# Nanobody variants against a VapC family toxin

Target, a type II toxin-antitoxin system VapC family toxin: MRITADTNVLLRLILADDETQSLIAVETMERASLVAVSVHTLGELVWIMERLYKAARPDIAIAIRALIDTENVVINRPMVEAGLTVLDAGGDFADGVIAFDGRFHGGETFVSFDKQAVKLLQGQGIAALQLK

Starting nanobody, numbered sequentially along the chain: EVQLVESGGGLVQPGGSLTLSCAASGFTSGIVRMAWYRQAPGKKRELVAGIRLFDKTRYADSVKGRFTISRDNAKNSVYLQMNSLRAEDTAVYYCAANEKFLVRGESDFGYWGQGTLVTVSS

All structures and outcomes here are computed predictions, and none comes from an experiment.

## Step 1

Q: Do isoleucine in place of the binder's Val32, tyrosine in place of Arg52 and glycine in place of Lys100 weaken or strengthen binding?

A: They weaken predicted binding, so the starting nanobody remains the parent sequence. Arg52 hydrogen-bonds to the backbone of target Leu13 and Ile14, whereas tyrosine keeps only the Ile14 bond. Ile32 rests against target Ala66, but binder Leu102 loses target Leu13 and Met29. No single change can be blamed.

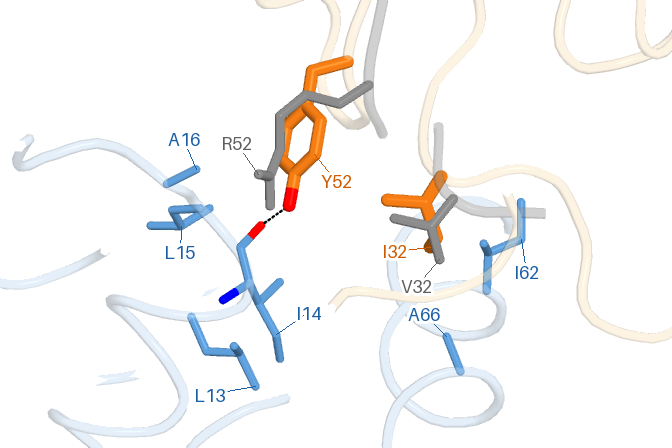
Tyrosine in place of Arg52 and isoleucine in place of Val32 near target Leu13, Ile14 and Ala66, with old side chains gray, new ones orange and target residues blue. Here and below, any dashes link polar atoms that lie close in one sampled model; only those that persist from model to model count as bonds in the text.

## Step 2

Q: Are lysine in place of the binder's Ser29, tyrosine in place of Phe54 and lysine in place of Arg104 likely to strengthen binding?

A: No, predicted binding is far weaker, and the binder cannot be placed reliably. Ser29 and Arg104 only graze the target, but Phe54 sits among target Ile14, Leu15, Met49, Ala55, Asp59, Ile60 and Ala63. This mostly nonpolar pocket may not accommodate tyrosine's hydroxyl.

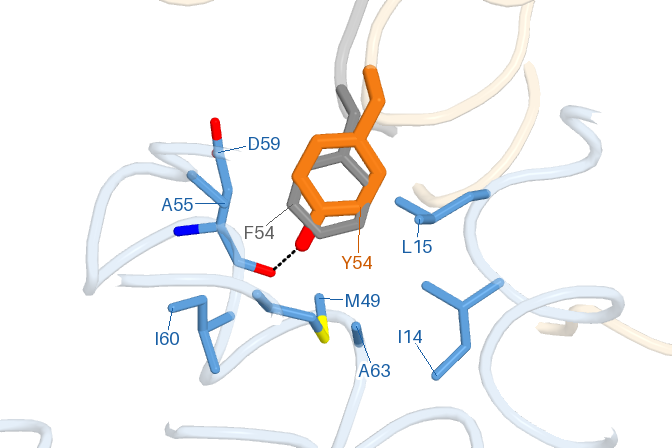
Tyrosine in place of Phe54, with target Ile14, Leu15 and Met49.

## Step 3

Q: How does a binder with glutamine in place of Leu53, threonine in place of Phe54 and glutamate in place of Val103 compare with the parent sequence?

A: Its predicted affinity falls far short, and no dependable complex emerges. In the parent, Leu53 lies against target Asp59, Ile62 and Ala63, beside the Phe54 pocket, while Val103 is peripheral. Making both CDR2 residues polar probably sacrifices hydrophobic packing.

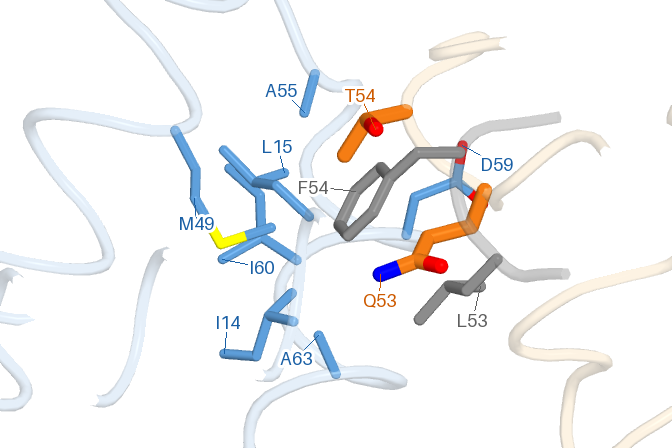
Threonine in place of Phe54 and glutamine in place of Leu53, with target Ile14, Asp59 and Ala63.

## Step 4

Q: Do aspartate in place of the binder's Gly30, glycine in place of Glu99 and tyrosine in place of Arg104 weaken or strengthen association?

A: They weaken the modelled association. Tyr104 gains packing against target Leu23, Val26 and Glu30, while the other two positions stay at the fringe. These contacts do not explain the decline.

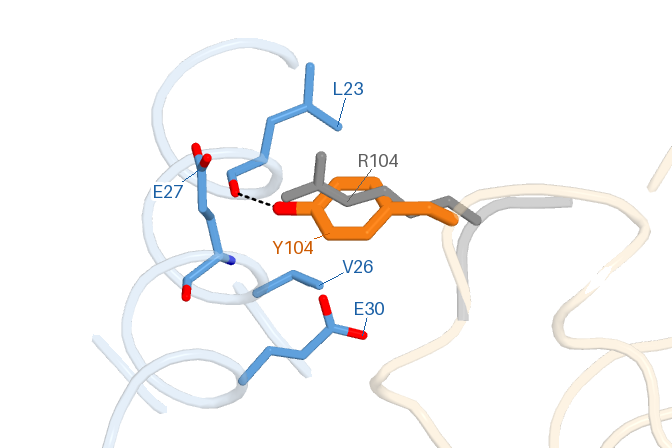
Tyrosine in place of Arg104, with target Leu23, Val26 and Glu30.

## Step 5

Q: Does glycine in place of the binder's Asp55 weaken or strengthen binding?

A: It strengthens predicted binding and enters the parent sequence. Neither residue holds a steady target contact. Binder Asn73 gains packing against target Asp59, while Arg52 loses both backbone hydrogen bonds and Phe54 loses target Ile60. The benefit may be indirect, with glycine's flexibility letting CDR2 settle differently.

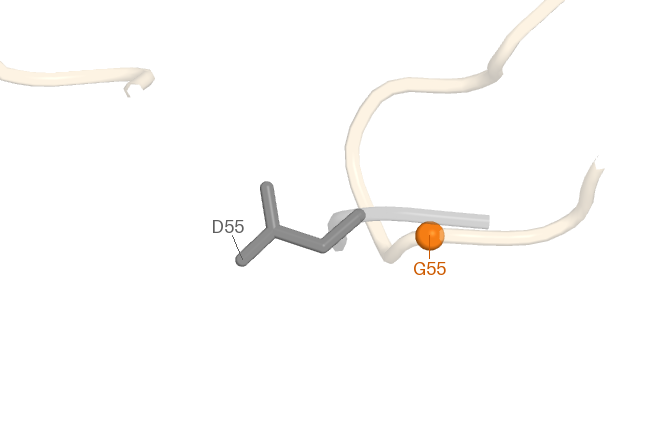
Glycine in place of Asp55, with no target residue near enough to draw.

## Step 6

Q: Is asparagine in place of the binder's Arg52 likely to strengthen binding?

A: No, it is predicted to be neutral, and the parent stays. Arginine's packing against target Ala16 gives way to a hydrogen bond with the backbone of target Leu15, apparently an even trade.

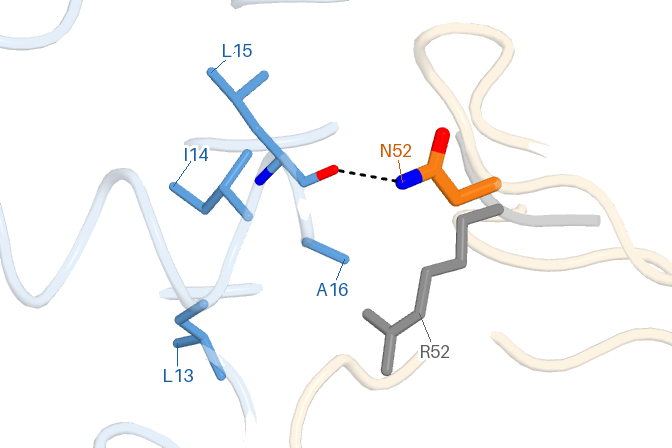
Asparagine in place of Arg52, with target Leu15 and Ala16.

## Step 7

Q: How does a binder with histidine in place of Phe54 compare with the parent sequence?

A: Its computed affinity is far lower. Phenylalanine contacts target Ile14, Leu15, Met49, Ala55, Asp59 and Ala63, and histidine retains only Leu15. This lone change isolates the importance of Phe54 and suggests that a smaller, more polar ring suits the pocket poorly.

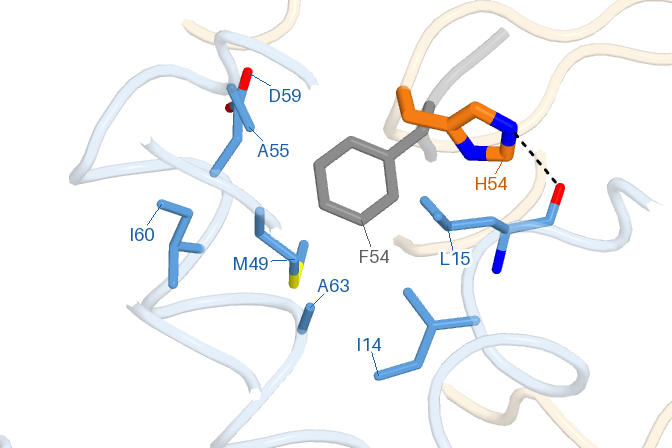
Histidine in place of Phe54, with target Ile14, Leu15 and Met49.

## Step 8

Q: Do serine in place of the binder's Asn98, valine in place of Phe101 and tryptophan in place of Leu102 weaken or strengthen association?

A: They strengthen the predicted association, and all three CDR3 changes carry forward. Trp102 keeps leucine's contacts with target Leu13, Val26, Met29, Glu30 and Thr70 and adds a hydrogen bond to Glu30, which also gains a salt bridge with binder Arg104. Val101 trades target Ala63 for Leu67, and Ser98 makes no lasting contact. The credit belongs to the combination.

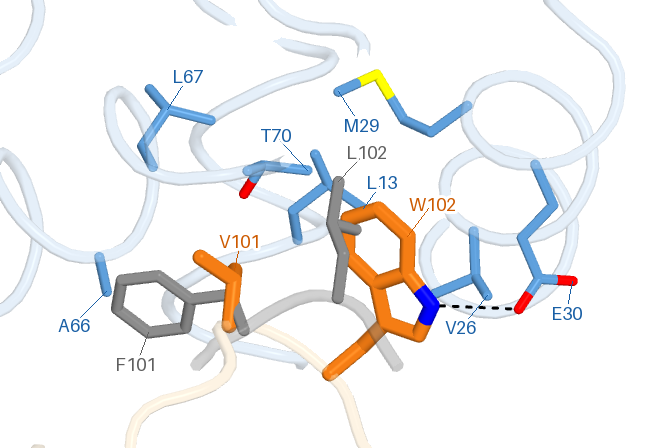
Tryptophan in place of Leu102 and valine in place of Phe101, with the old binder overlaid on the new pose near target Leu13, Glu30 and Leu67.

## Step 9

Q: Do tyrosine in place of the binder's Arg52, methionine in place of Lys56 and isoleucine in place of Arg104 weaken or strengthen binding?

A: Neither; predicted binding is steady, and none is kept. Tyr52 still meets target Ala16, and Met56 lies against target Ala16 and Asp17. Ile104 exchanges the salt bridge for packing against target Val26 and Glu30. Gains and losses may cancel.

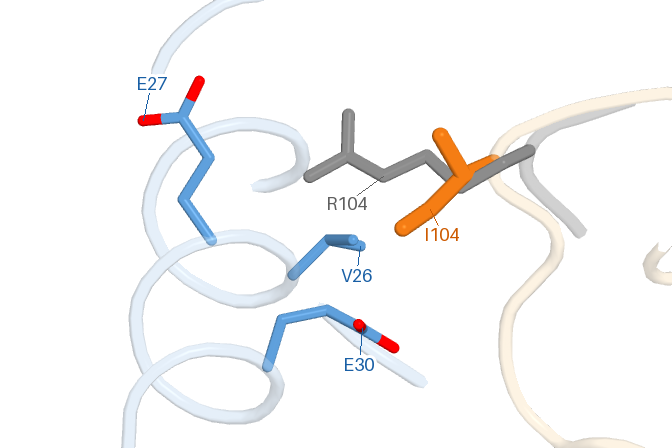
Isoleucine in place of Arg104, with target Val26, Glu27 and Glu30.

## Step 10

Q: Are asparagine in place of the binder's Leu53, tyrosine in place of Trp102 and lysine in place of Arg104 likely to strengthen binding?

A: No, they are expected to weaken it greatly. Asn53 hydrogen-bonds to the backbone of target Asp59 but gives up leucine's packing. Tyr102 loses target Met29, Thr70 and the Glu30 hydrogen bond. Lys104 preserves the salt bridge, so the other two changes are likelier causes.

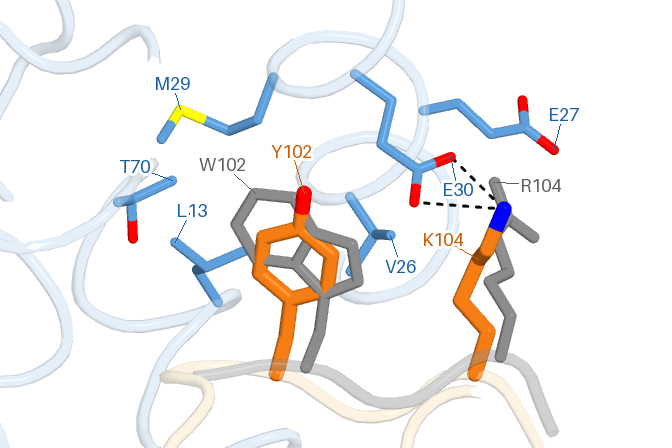
Tyrosine in place of Trp102 and lysine in place of Arg104, with target Met29, Glu30 and Thr70.

## Step 11

Q: How does a binder with phenylalanine in place of Val101 compare with the parent sequence?

A: It falls short in predicted affinity. Phenylalanine adds target Ala63 to valine's contacts, but binder Trp102 loses its hydrogen bond to target Glu30. The bulky ring may disturb its neighbour.

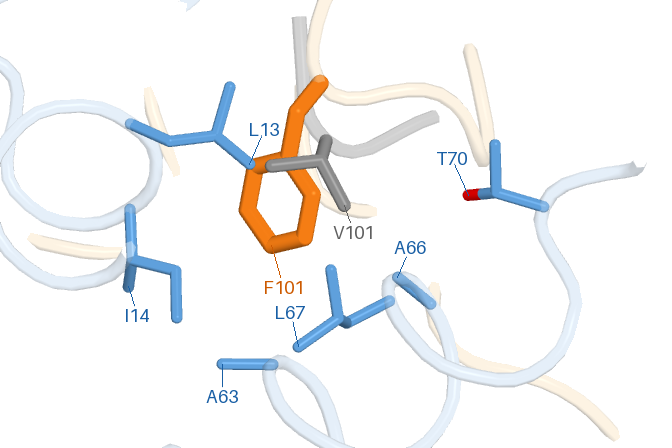
Phenylalanine in place of Val101, with target Ala63, Ala66 and Leu67.

## Step 12

Q: Does asparagine in place of the binder's Arg52 weaken or strengthen association in the current parent sequence?

A: It strengthens the computed association and is kept. As in step 6, a hydrogen bond to the backbone of target Leu15 replaces packing against target Ala16. The two parents differ only in CDR3, so the benefit appears to depend on that loop, though the contacts do not show how.

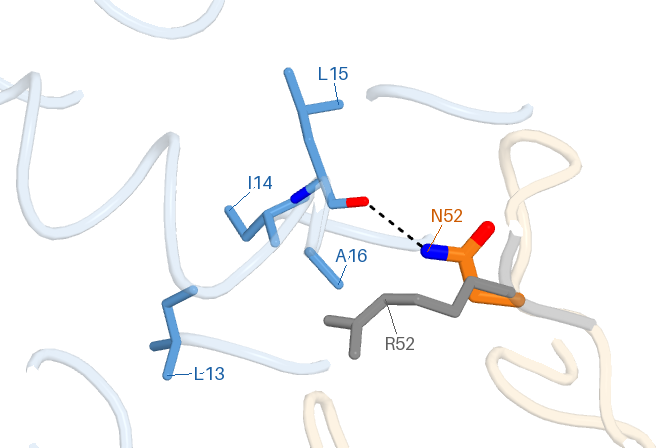
Asparagine in place of Arg52, with target Leu13 through Ala16.

## Step 13

Q: Do isoleucine in place of the binder's Arg33, tryptophan in place of Arg58 and leucine in place of Val101 weaken or strengthen binding?

A: They strengthen predicted binding, and all join the parent sequence. Leu101 reaches target Ala63 while keeping Leu13, Ile14, Ala66 and Leu67. Ile33 has no steady contact, Trp58 merely brushes target Ala16, and binder Lys56 now rests against that alanine. Leucine may fill the space better than valine, but its effect is not isolated.

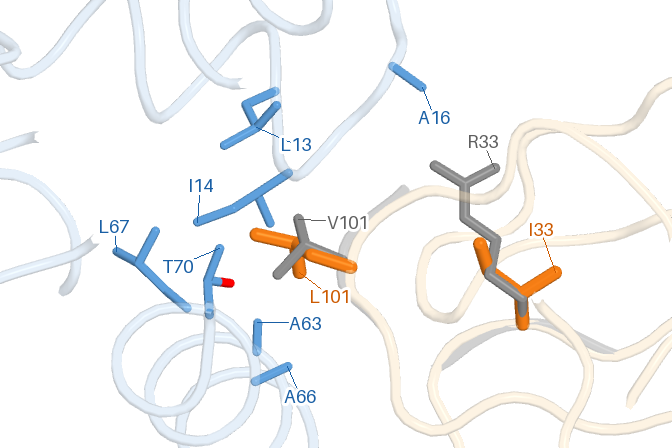
Leucine in place of Val101 and isoleucine in place of Arg33, with target Leu13, Ala16 and Ala63.

## Step 14

Q: Is phenylalanine in place of the binder's Leu101 likely to strengthen binding?

A: No, modelled binding weakens. The ring meets the same target residues as leucine, but binder Trp102 loses target Leu13, Met29 and the Glu30 hydrogen bond. As in step 11, phenylalanine seems to crowd the tryptophan.

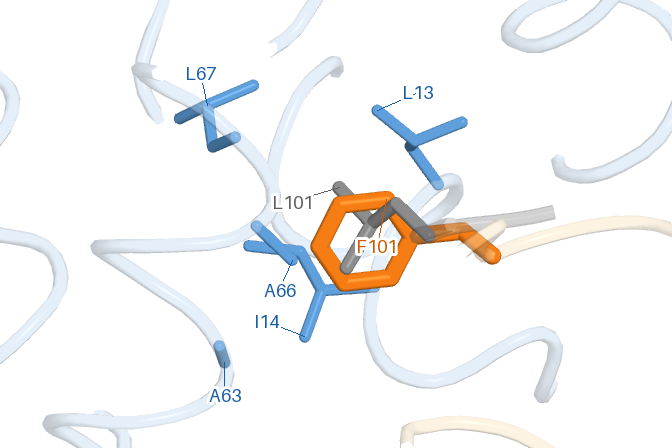
Phenylalanine in place of Leu101, with target Leu13, Ile14 and Leu67.

## Step 15

Q: How does a binder with phenylalanine in place of Asn52, threonine in place of Leu53 and phenylalanine in place of Trp102 compare with the parent sequence?

A: Its expected affinity falls far short. Phe52 touches target Ala16 but lacks the Leu15 hydrogen bond, and Thr53 no longer reaches target Ile62. Phe102 loses target Met29 and Thr70 and has no ring donor for Glu30. All three may contribute.

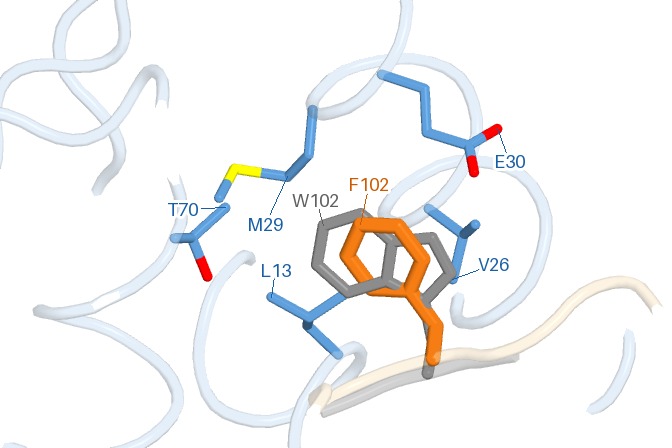
Phenylalanine in place of Trp102, with target Met29, Glu30 and Thr70.

## Step 16

Q: Does alanine in place of the binder's Gly30 weaken or strengthen association?

A: It is predicted to do neither and is not kept. A glancing CDR1 contact with target Ile62 disappears. Binder Leu101 loses target Leu13 and binder Trp102 loses target Thr70, at no evident cost.

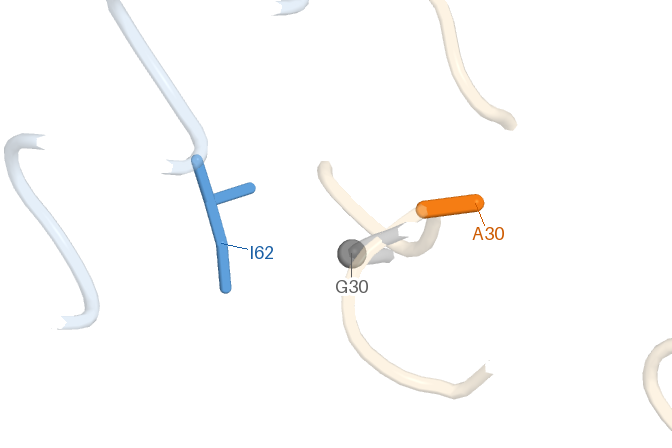
Alanine in place of Gly30, with target Ile62.

## Step 17

Q: Does isoleucine in place of the binder's Gly30 weaken or strengthen binding?

A: Neither; computed binding holds steady, and glycine stays. The same contacts lapse as with alanine, and the larger side chain finds no stable partner, suggesting that it lies outside the interface.

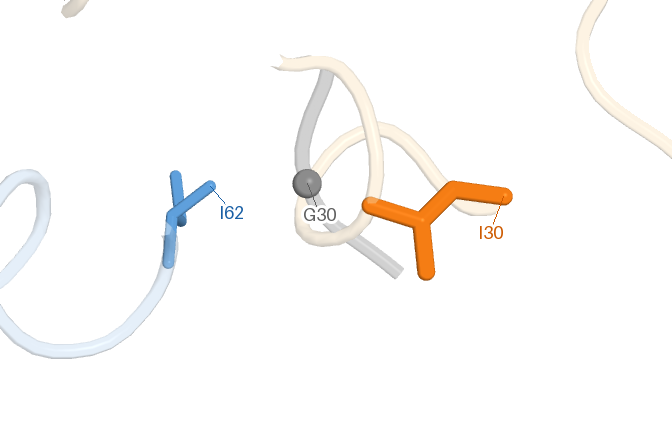
Isoleucine in place of Gly30, with target Ile62.

## Step 18

Q: Is valine in place of the binder's Ile31 likely to strengthen binding?

A: No, the prediction is neutral, and the parent stays. Both side chains only skim target Ile62, so one carbon fewer probably matters little.

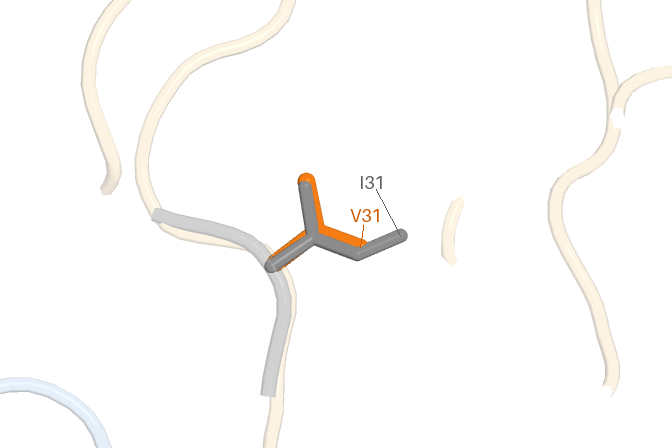
Valine in place of Ile31, with no target residue near enough to draw.

## The best design and what the target favors

The design from step 13 ranks highest, with a confidently modelled interface and far better predicted binding than the start.

Its sequence: EVQLVESGGGLVQPGGSLTLSCAASGFTSGIVIMAWYRQAPGKKRELVAGINLFGKTWYADSVKGRFTISRDNAKNSVYLQMNSLRAEDTAVYYCAASEKLWVRGESDFGYWGQGTLVTVSS

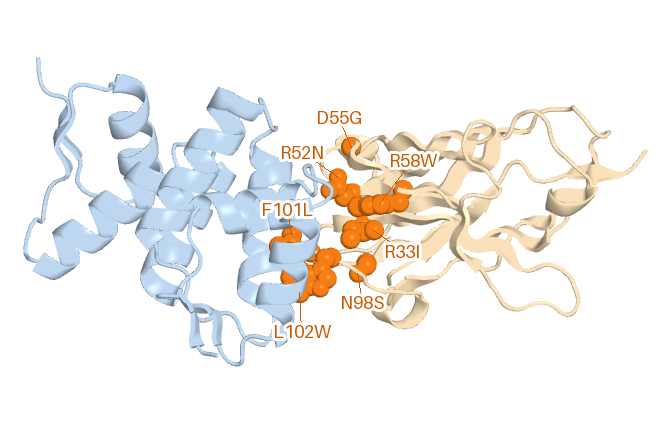
The final complex, with the target pale blue, the binder pale orange and side chains that differ from the start as orange spheres.

The predictions favor hydrophobic anchors from two binder loops. In CDR2, Phe54 fills the pocket around target Ile14, Leu15 and Met49, with Leu53 beside it against target Asp59 and Ile62. In CDR3, aliphatic Leu101 lies among target Leu13, Ile14, Ala63, Ala66 and Leu67, while Trp102 offers both a broad ring and a hydrogen bond to target Glu30.

Around these anchors, the predictions favor glycine at binder position 55 and, with the final CDR3, asparagine at 52 to bond with the target backbone. Framework Asn73 hydrogen-bonds to target Asp59 but is never varied. Binder Arg104 pairs with target Glu30, though that bridge appears replaceable, and the changes tried at binder positions 30 and 31 alone make little difference.

In the binder, the predictions disfavor histidine at 54 and phenylalanine at 101 beside Trp102. Less certainly, because the changes come in groups, they also disfavor tyrosine or threonine at 54, polar residues at 53 and smaller aromatic rings at 102.